Target: PDZ domain of human Multiple PDZ domain protein: HIELEKGSKGLGFSILDYQDPIDPASTVIIIRSLVPGGIAEKDGRLLPGDRLMFVNDVNLENSSLEEAVEALKGAPSGTVRIGVAKP
Starting nanobody, numbered straight along the chain: QVQLQESGGGLVQPGGSLRLSCAASGDIVIIVETGWYRQAPGHQRELVAVKNSRGGTDYTESVKGRFTISRDNARKMVYLQMNSLKPEDTAVYYCNAFSIVRRSGRKSTDEYWGQGTQVTVSS

Predicted complex (target, then binder):
């Protein structure tokens, strides 16, 4: 849904797992913070609190925090396609 | 801009109950982690209860089984149910939250504290 250019310093945001208010037995992945001056902050479309839905071809809707971190780290440098849902 | 406001404190007899509320106002989007702390005269502020982002809870040993923390993100409220109160629970209680907030079209994560509410447990 949005595209960011991943460089040597990554995408410039952090994530956390957050209890799903609709299904308390599960968690969702949300944007925790943006690195000041980083790619995501300069782009402006990703905001803290947004739900991270996918990274490239990796679906994160039911992922663990560890799986989501690996998907972000594993994304190749260059254009990264990111799906988000606004709260 | 973001404010936490505690309420529900007061004077109560030993064995009684109180429910503290913490209302979060301003440009708050999500309460990520939240907790209650207390400070008695002559003592350091101590953690009482915490609720993490995944919904897990933890309590200081002296209140386990008597106090229950809860969170309502739709209403931006945090609660502390205090049962079987003892004189040693007398303190000013502060709510604390790490929250995602919106400021001028931007969002950030920051720590916020309430002003405190007095709880006095006495005969």
């Amino acid at each position: 849904h949005i595209e960011l250019e991943k460089g040597s310093k990554g995408l410039g945001f952090s994530i956390l797992d957050y209890q799903d208010p609709i299904d308390p037995a599960s968690t969702v992945i949300i944007i925790r913070s943006l690195v000041p001056g980083g790619i995501a902050e300069k782009d402006g479309r990703l905001l803290p609190g947004d739900r991270l839905m996918f990274v490239n071809d990796v679906n994160l809707e039911n992922s663990s925090l560890e799986e989501a971190v690996e998907a972000l780290k594993g994304a190749p440098s260059g254009t990264v396609r990111i799906g988000v849902a606004k709260p | 801009q973001v404010q936490l406001q505690e309420s529900g404190g007061g004077l109560v007899q030993p064995g009684g109950s109180l429910r503290l509320s913490c209302a979060a106002s301003g440009d708050i989007v999500i309460i990520v982690e939240t907790g209650w702390y207390r400070q008695a005269p002559g003592h350091q502020r101590e953690l009482v209860a915490v609720k993490n982002s995944r919904g897990g809870t933890d309590y200081t040993e002296s209140v386990k089984g008597r106090f229950t923390i809860s969170r309502d993100n739709a209403r931006k409220m945090v609660y502390l149910q205090m049962n079987s109160l003892k004189p040693e629970d007398t303190a000013v209680y502060y709510c604390n939250a790490f929250s995602i907030v919106r400021r001028s079209g931007r969002k950030s994560t920051d720590e916020y504290w309430g002003q405190g509410t007095q709880v006095t447990v006495s005969s």

The structures and the outcomes below are all computed, not measured: the effect of each change is inferred from how a structure prediction model scores the interface.

Q: Does the I30F/T109E mutant outperform the starting design, the first incumbent, at binding?

A: No, the two are predicted to perform about alike, so the incumbent stays. In CDR1, Ile30 rests against the target's Tyr18 and Gly49; Phe30 keeps both and adds the target's Ile30. In CDR3, Thr109 only grazes the target's Arg32, whereas Glu109 forms a salt bridge with it, as opposite charges can. Arg102 also gains contacts with Leu47, Pro48 and Asp50, while Ile100 loses Gly49. The contacts don't explain why these additions bring no overall gain.

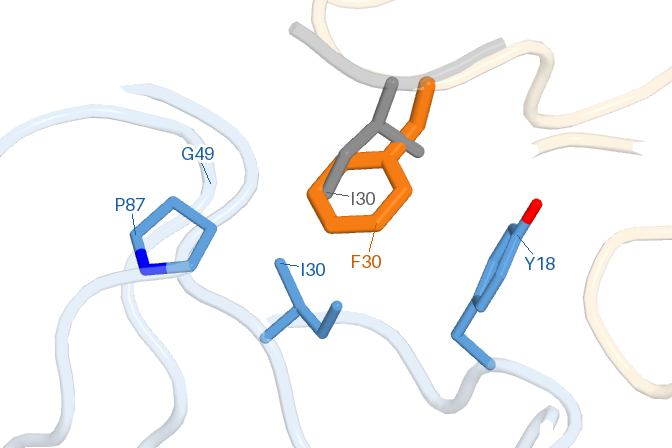
Close-up of I30F, with the old side chain in gray, the new one in orange and target residues Tyr18, Ile30, Gly49 and Pro87 in blue. Here and below, any dashes link polar atoms that lie close in one sampled model; the discussion ignores those that don't recur across predictions.

Q: Hey, I31W/S53P: good idea or bad idea for binding?

A: Bad idea; predicted binding drops sharply, and the incumbent stays. In the incumbent, the backbone of Ile31 (CDR1) hydrogen-bonds to target Tyr18. Ser53 (CDR2) uses its side chain to reach the backbone of Asp17, and its own backbone pairs with that of Gln19. The model finds no trustworthy placement for the mutant, so its new contacts can't be read. One likely factor is that proline lacks serine's hydroxyl, and so can't replace the side-chain bond. The tryptophan's share is unknown.

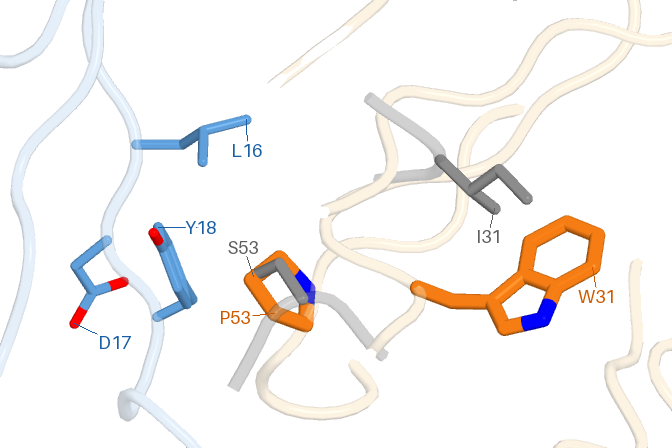
Close-up of S53P and I31W, with target residues Leu16, Asp17 and Tyr18.

Q: When you have a moment, I would like to know how the K107Y/T109E mutant compares with the incumbent in its affinity for the target.

A: It is predicted to outperform the incumbent, and both changes are carried forward. Lys107, in CDR3, hardly meets target Pro48; Tyr107 lies against Leu47 and Pro48. Glu109 again forms a salt bridge with Arg32. Ser53 picks up Leu16 and Tyr18, though Ile100 gives up Pro48 and Gly49. A plausible reason is that an aromatic ring suits the nonpolar Leu47 and Pro48 better than a charged lysine does. The two changes arrive together, so neither can claim the gain alone.

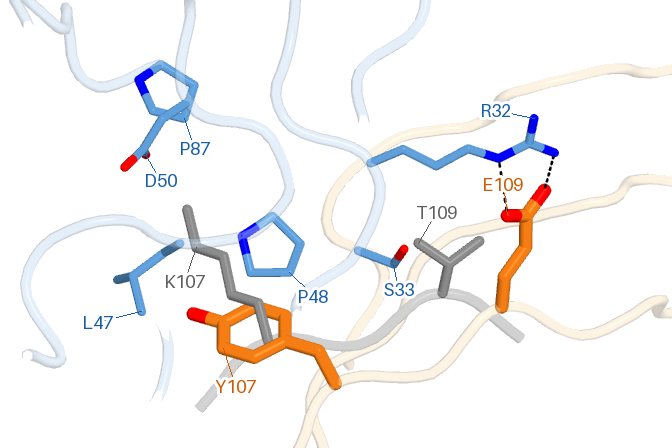
Close-up of K107Y and T109E, with target residues including Arg32, Leu47, Pro48 and Asp50.

Q: Any binding benefit from S53D/R54N?

A: None. It's a predicted liability, and a large one, so the incumbent stays. These CDR2 neighbors both engage target Asp17: Ser53 through a side-chain bond to its backbone, Arg54 through a salt bridge. Ser53 also touches Leu16 and Tyr18 and pairs backbone to backbone with Gln19. The mutant's pose is too uncertain to show what survives. The probable trouble is charge: one change brings a negative side chain near Asp17, and the other removes the positive one that pairs with it.

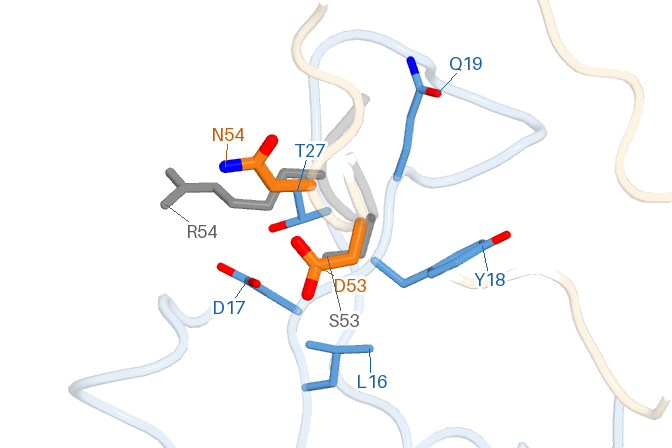
Close-up of S53D and R54N, laid onto the earlier design's pose, with target residues Leu16, Asp17, Tyr18, Gln19 and Thr27.

Q: Would G55S/E109K tighten or loosen the grip on the target?

A: Loosen it, by a wide margin in the prediction; the incumbent stays. Gly55 (CDR2) makes only slight contact with target Gln19, while Glu109 (CDR3) holds Arg32 in a salt bridge. No reliable arrangement emerges for the mutant. Lys109 would set positive against positive at Arg32, which probably hurts, but the serine at 55 can't be cleared, since the two are tried together.

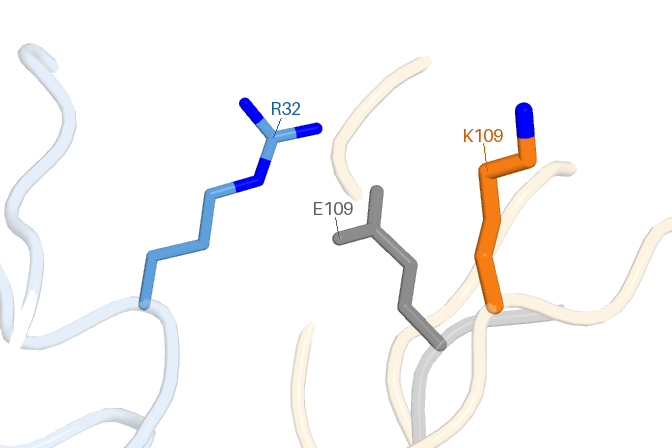
Close-up of E109K, laid onto the earlier design's pose, with target residue Arg32.

Q: Does the I30Q/V32P mutant outperform the incumbent at binding?

A: No, it is predicted to underperform badly, and the incumbent stays. Both positions are in CDR1, where Ile30 rests on target Tyr18 and Val32 on Leu16. The model can't place the mutant with confidence, so neither replacement's contacts are known. Glutamine is polar where a greasy side chain had been meeting an aromatic ring, a likely handicap. How much of the loss belongs to the proline is left open.

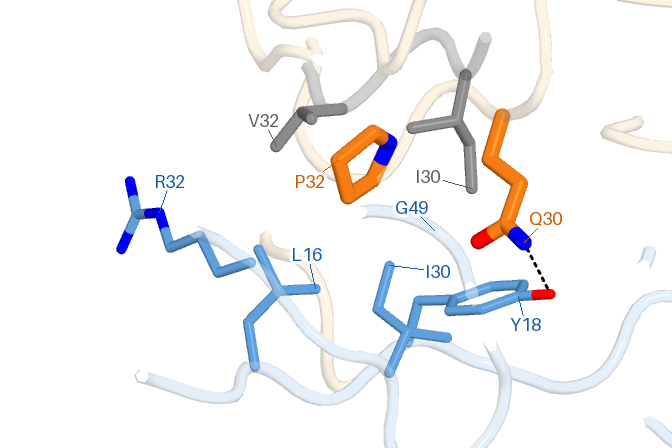
Close-up of I30Q and V32P, with target residues including Leu16, Tyr18, Ile30 and Arg32.

Q: Hey, I100E/Y107L: good idea or bad idea for binding?

A: Bad idea; predicted binding falls steeply, and the incumbent stays. Both residues are in CDR3. Ile100 lies along target Arg32, and Tyr107 covers Leu47 and Pro48. The mutant yields no dependable pose. Leu107 is still nonpolar but lacks the aromatic ring, which may matter. A glutamate near Arg32 might even be expected to attract it, so the contacts don't fully explain the result.

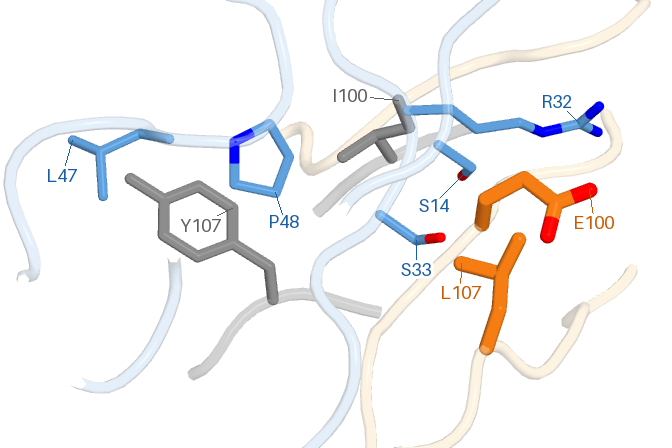
Close-up of Y107L and I100E, laid onto the earlier design's pose, with target residues including Arg32, Leu47 and Pro48.

Q: When you have a moment, I would like to know how the K51D/G55E mutant compares with the incumbent in its affinity for the target.

A: It is predicted to fall far short, so the incumbent stays. Lys51 and Gly55, both in CDR2, each make only glancing contact with target Gln19, and the model loses confidence in the complex once they change. Little direct contact is at stake. The added negative charge may suit this loop poorly, since its Arg54 works by pairing with the target's negative Asp17.

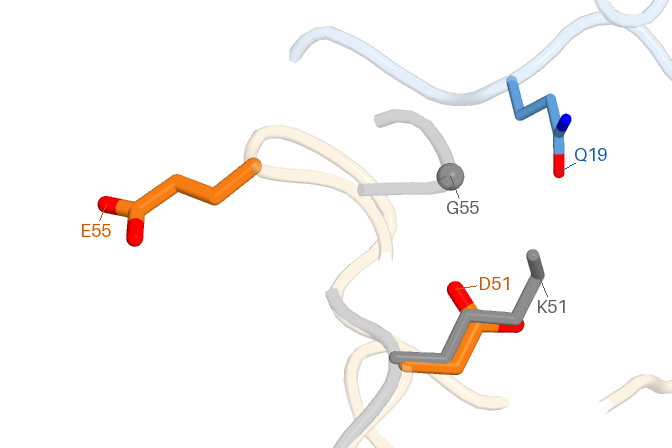
Close-up of K51D and G55E, laid onto the earlier design's pose, with target residue Gln19.

Q: Any binding benefit from I31V/V32L?

A: No benefit, no harm: the prediction is about level, and the incumbent stays. In CDR1, Val31 keeps the backbone hydrogen bond to target Tyr18, as a change of side chain alone allows. Val32 sits firmly on Leu16, whereas Leu32 only skims Leu16, Tyr18 and Arg32. Elsewhere, Ile100 gains Pro48 and Glu109 lies closer along Arg32, while Ser53 loses Leu16. These small gains and losses seem to offset one another.

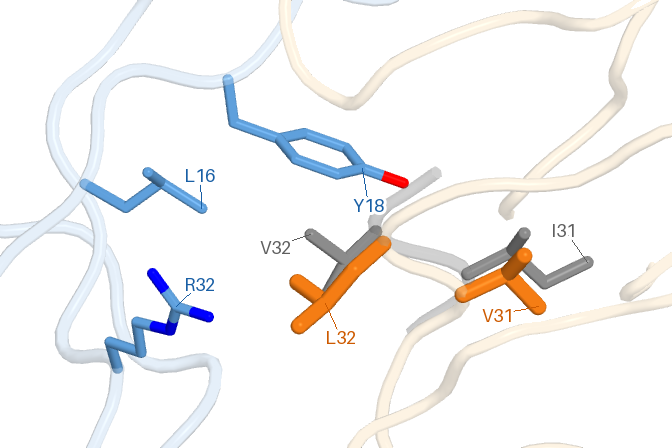
Close-up of V32L and I31V, with target residues Leu16, Tyr18 and Arg32.

Q: Would I30F/G56P tighten or loosen the grip on the target?

A: Loosen it, and heavily, by the prediction; the incumbent stays. Ile30 (CDR1) rests on target Tyr18, while Gly56 (CDR2) has no steady contact with the target. The mutant can't be docked convincingly. Phe30 was roughly neutral when paired with T109E, so suspicion falls on Pro56: proline is much more rigid than glycine and may disturb the loop. That remains an inference, as G56P is never tried alone.

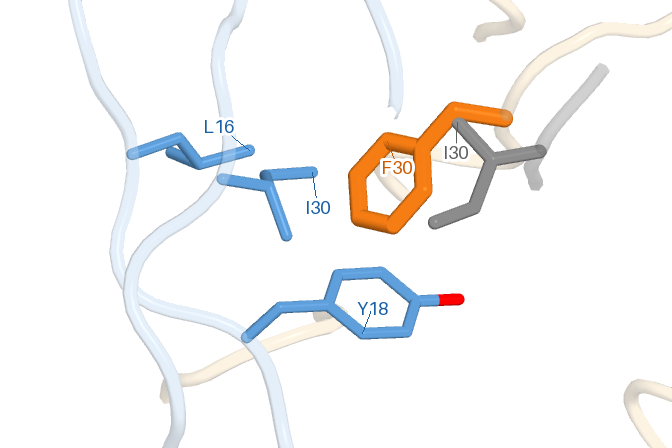
Close-up of I30F, laid onto the earlier design's pose, with target residues Leu16, Tyr18 and Ile30.

Q: Does the K51P/Y107N mutant outperform the incumbent at binding?

A: No, it is predicted to do far worse, and the incumbent stays. Lys51 (CDR2) brushes target Gln19; Tyr107 (CDR3) covers Leu47 and Pro48. The new side chains have no reliable placement. Asparagine is small and polar, a likely poor match for those two nonpolar residues, though the proline at 51 may share the blame.

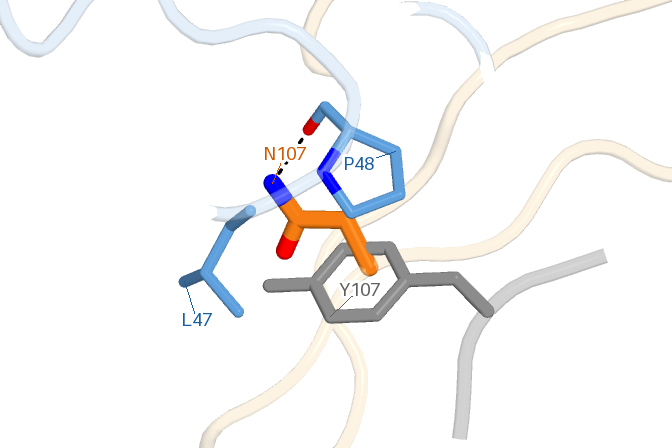
Close-up of Y107N, with target residues Leu47 and Pro48.

Q: Hey, K51H/I100V: good idea or bad idea for binding?

A: Bad idea; predicted binding drops a long way, and the incumbent stays. Lys51 (CDR2) has only its light touch on target Gln19, and Ile100 (CDR3) lies against Arg32. The model gives no clear pose for the mutant. Valine is merely a slightly smaller nonpolar side chain than isoleucine, so the contacts don't account for so large a loss.

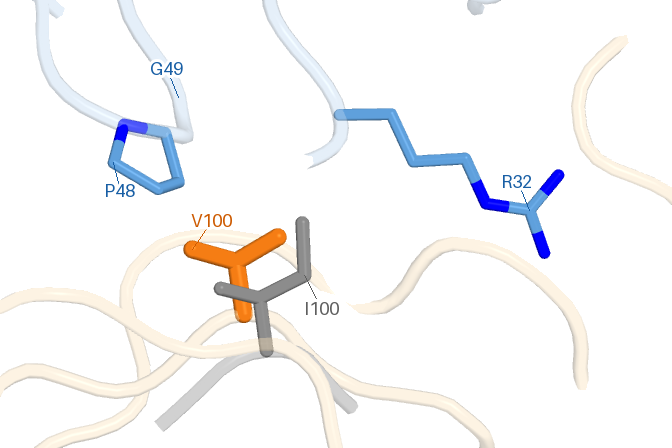
Close-up of I100V, with target residues Arg32, Pro48 and Gly49.

Q: When you have a moment, I would like to know how the S53F/Y107L mutant compares with the incumbent in its affinity for the target.

A: It is predicted to fall well short, and the incumbent stays. Ser53 (CDR2) touches Leu16 and Tyr18 and bonds to the backbones of Asp17 and Gln19; Tyr107 (CDR3) covers Leu47 and Pro48. The mutant's interface can't be resolved. Phenylalanine has no hydroxyl to replace serine's side-chain bond, a probable cost, while Leu107 again gives up the aromatic ring. Their shares can't be separated.

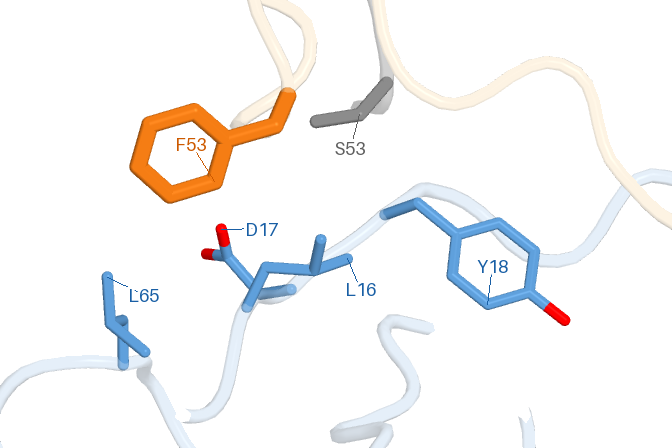
Close-up of S53F, with target residues Leu16, Asp17, Tyr18 and Leu65.

Q: Any binding benefit from G55V/I100V?

A: None. It's a serious liability in the prediction, and the incumbent stays. Gly55 (CDR2) barely meets target Gln19, and Ile100 (CDR3) lies on Arg32. The mutant again lacks a believable pose. Valine is bulkier than glycine, which may crowd position 55, but I100V is present too, so the cause stays unsettled.

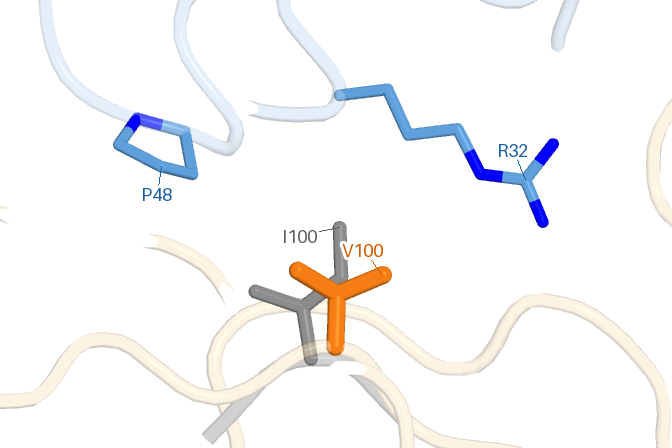
Close-up of I100V, laid onto the earlier design's pose, with target residues Arg32 and Pro48.

Q: Would I30F/D110E tighten or loosen the grip on the target?

A: Tighten it, according to the prediction; both changes are carried forward. Ile30 (CDR1) meets only target Tyr18, while Phe30 spreads over Tyr18, Ile30, Pro48 and Gly49. Position 110 (CDR3) has no steady target contact before or after. Ile100 also gains Pro48, and Arg106 forms a salt bridge with Glu41. The larger aromatic side chain probably helps by covering more nonpolar surface, though D110E can't be ruled out as a contributor.

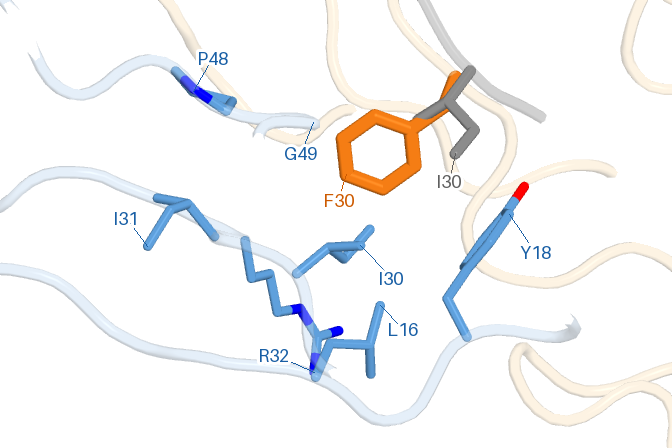
Close-up of I30F, with target residues including Tyr18, Ile30, Pro48 and Gly49.

Q: Does the V32I/F98L mutant outperform the incumbent at binding?

A: Yes, it is predicted to outperform, and both changes are carried forward. In this incumbent, Val32 (CDR1) only skims target Leu16, Tyr18 and Arg32; Ile32 settles firmly on Leu16 and Arg32. In CDR3, Phe98 has no steady contact, and Leu98 merely grazes Arg32. Isoleucine's slightly larger nonpolar side chain may fill the space better, but the pair is not tested separately.

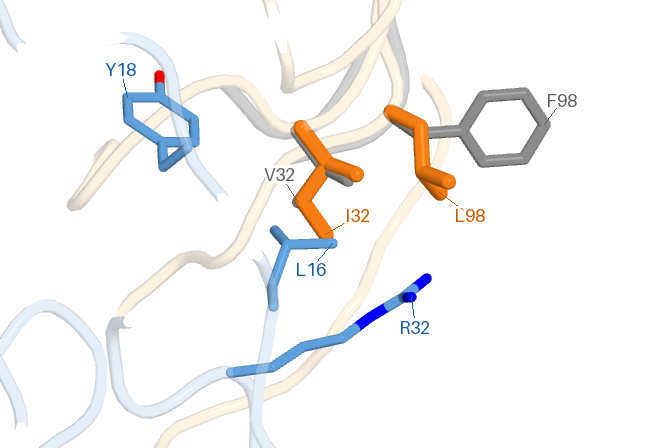
Close-up of V32I and F98L, with target residues Leu16, Tyr18 and Arg32.

This last mutant is the best design overall, predicted to be far better than the start, with moderate confidence in its interface. It carries I30F, V32I, F98L, K107Y, T109E and D110E: QVQLQESGGGLVQPGGSLRLSCAASGDIVFIIETGWYRQAPGHQRELVAVKNSRGGTDYTESVKGRFTISRDNARKMVYLQMNSLKPEDTAVYYCNALSIVRRSGRYSEEEYWGQGTQVTVSS

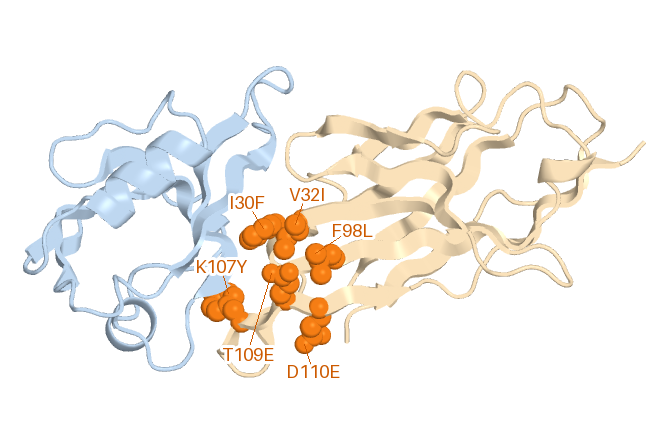
The whole final complex, with the target in pale blue, the binder in pale orange and the side chains that differ from the start as orange spheres.

What does this target want from a binder? The predictions favor a nonpolar CDR1: Phe at 30 over target Tyr18, Ile30, Pro48 and Gly49, and Ile at 32 against Leu16 and Arg32. Position 31 contributes through its backbone bond to Tyr18, and valine is tolerated there.

In CDR2, they favor keeping Ser53, which bonds to the backbones of Asp17 and Gln19, and Arg54, which pairs with Asp17. Pro, Asp and Phe at 53 all appear in mutants that fail badly. Lys51 and Gly55 touch little, yet every mutant changing either one collapses, so they are best left alone.

In CDR3, they favor Tyr at 107 over Leu47 and Pro48, Glu at 109 for Arg32, and Arg106 for Glu41. Leu or Asn at 107 and Lys at 109 are best avoided, as are Glu and Val at 100. Most of these verdicts come from paired changes, so they are leads rather than proof.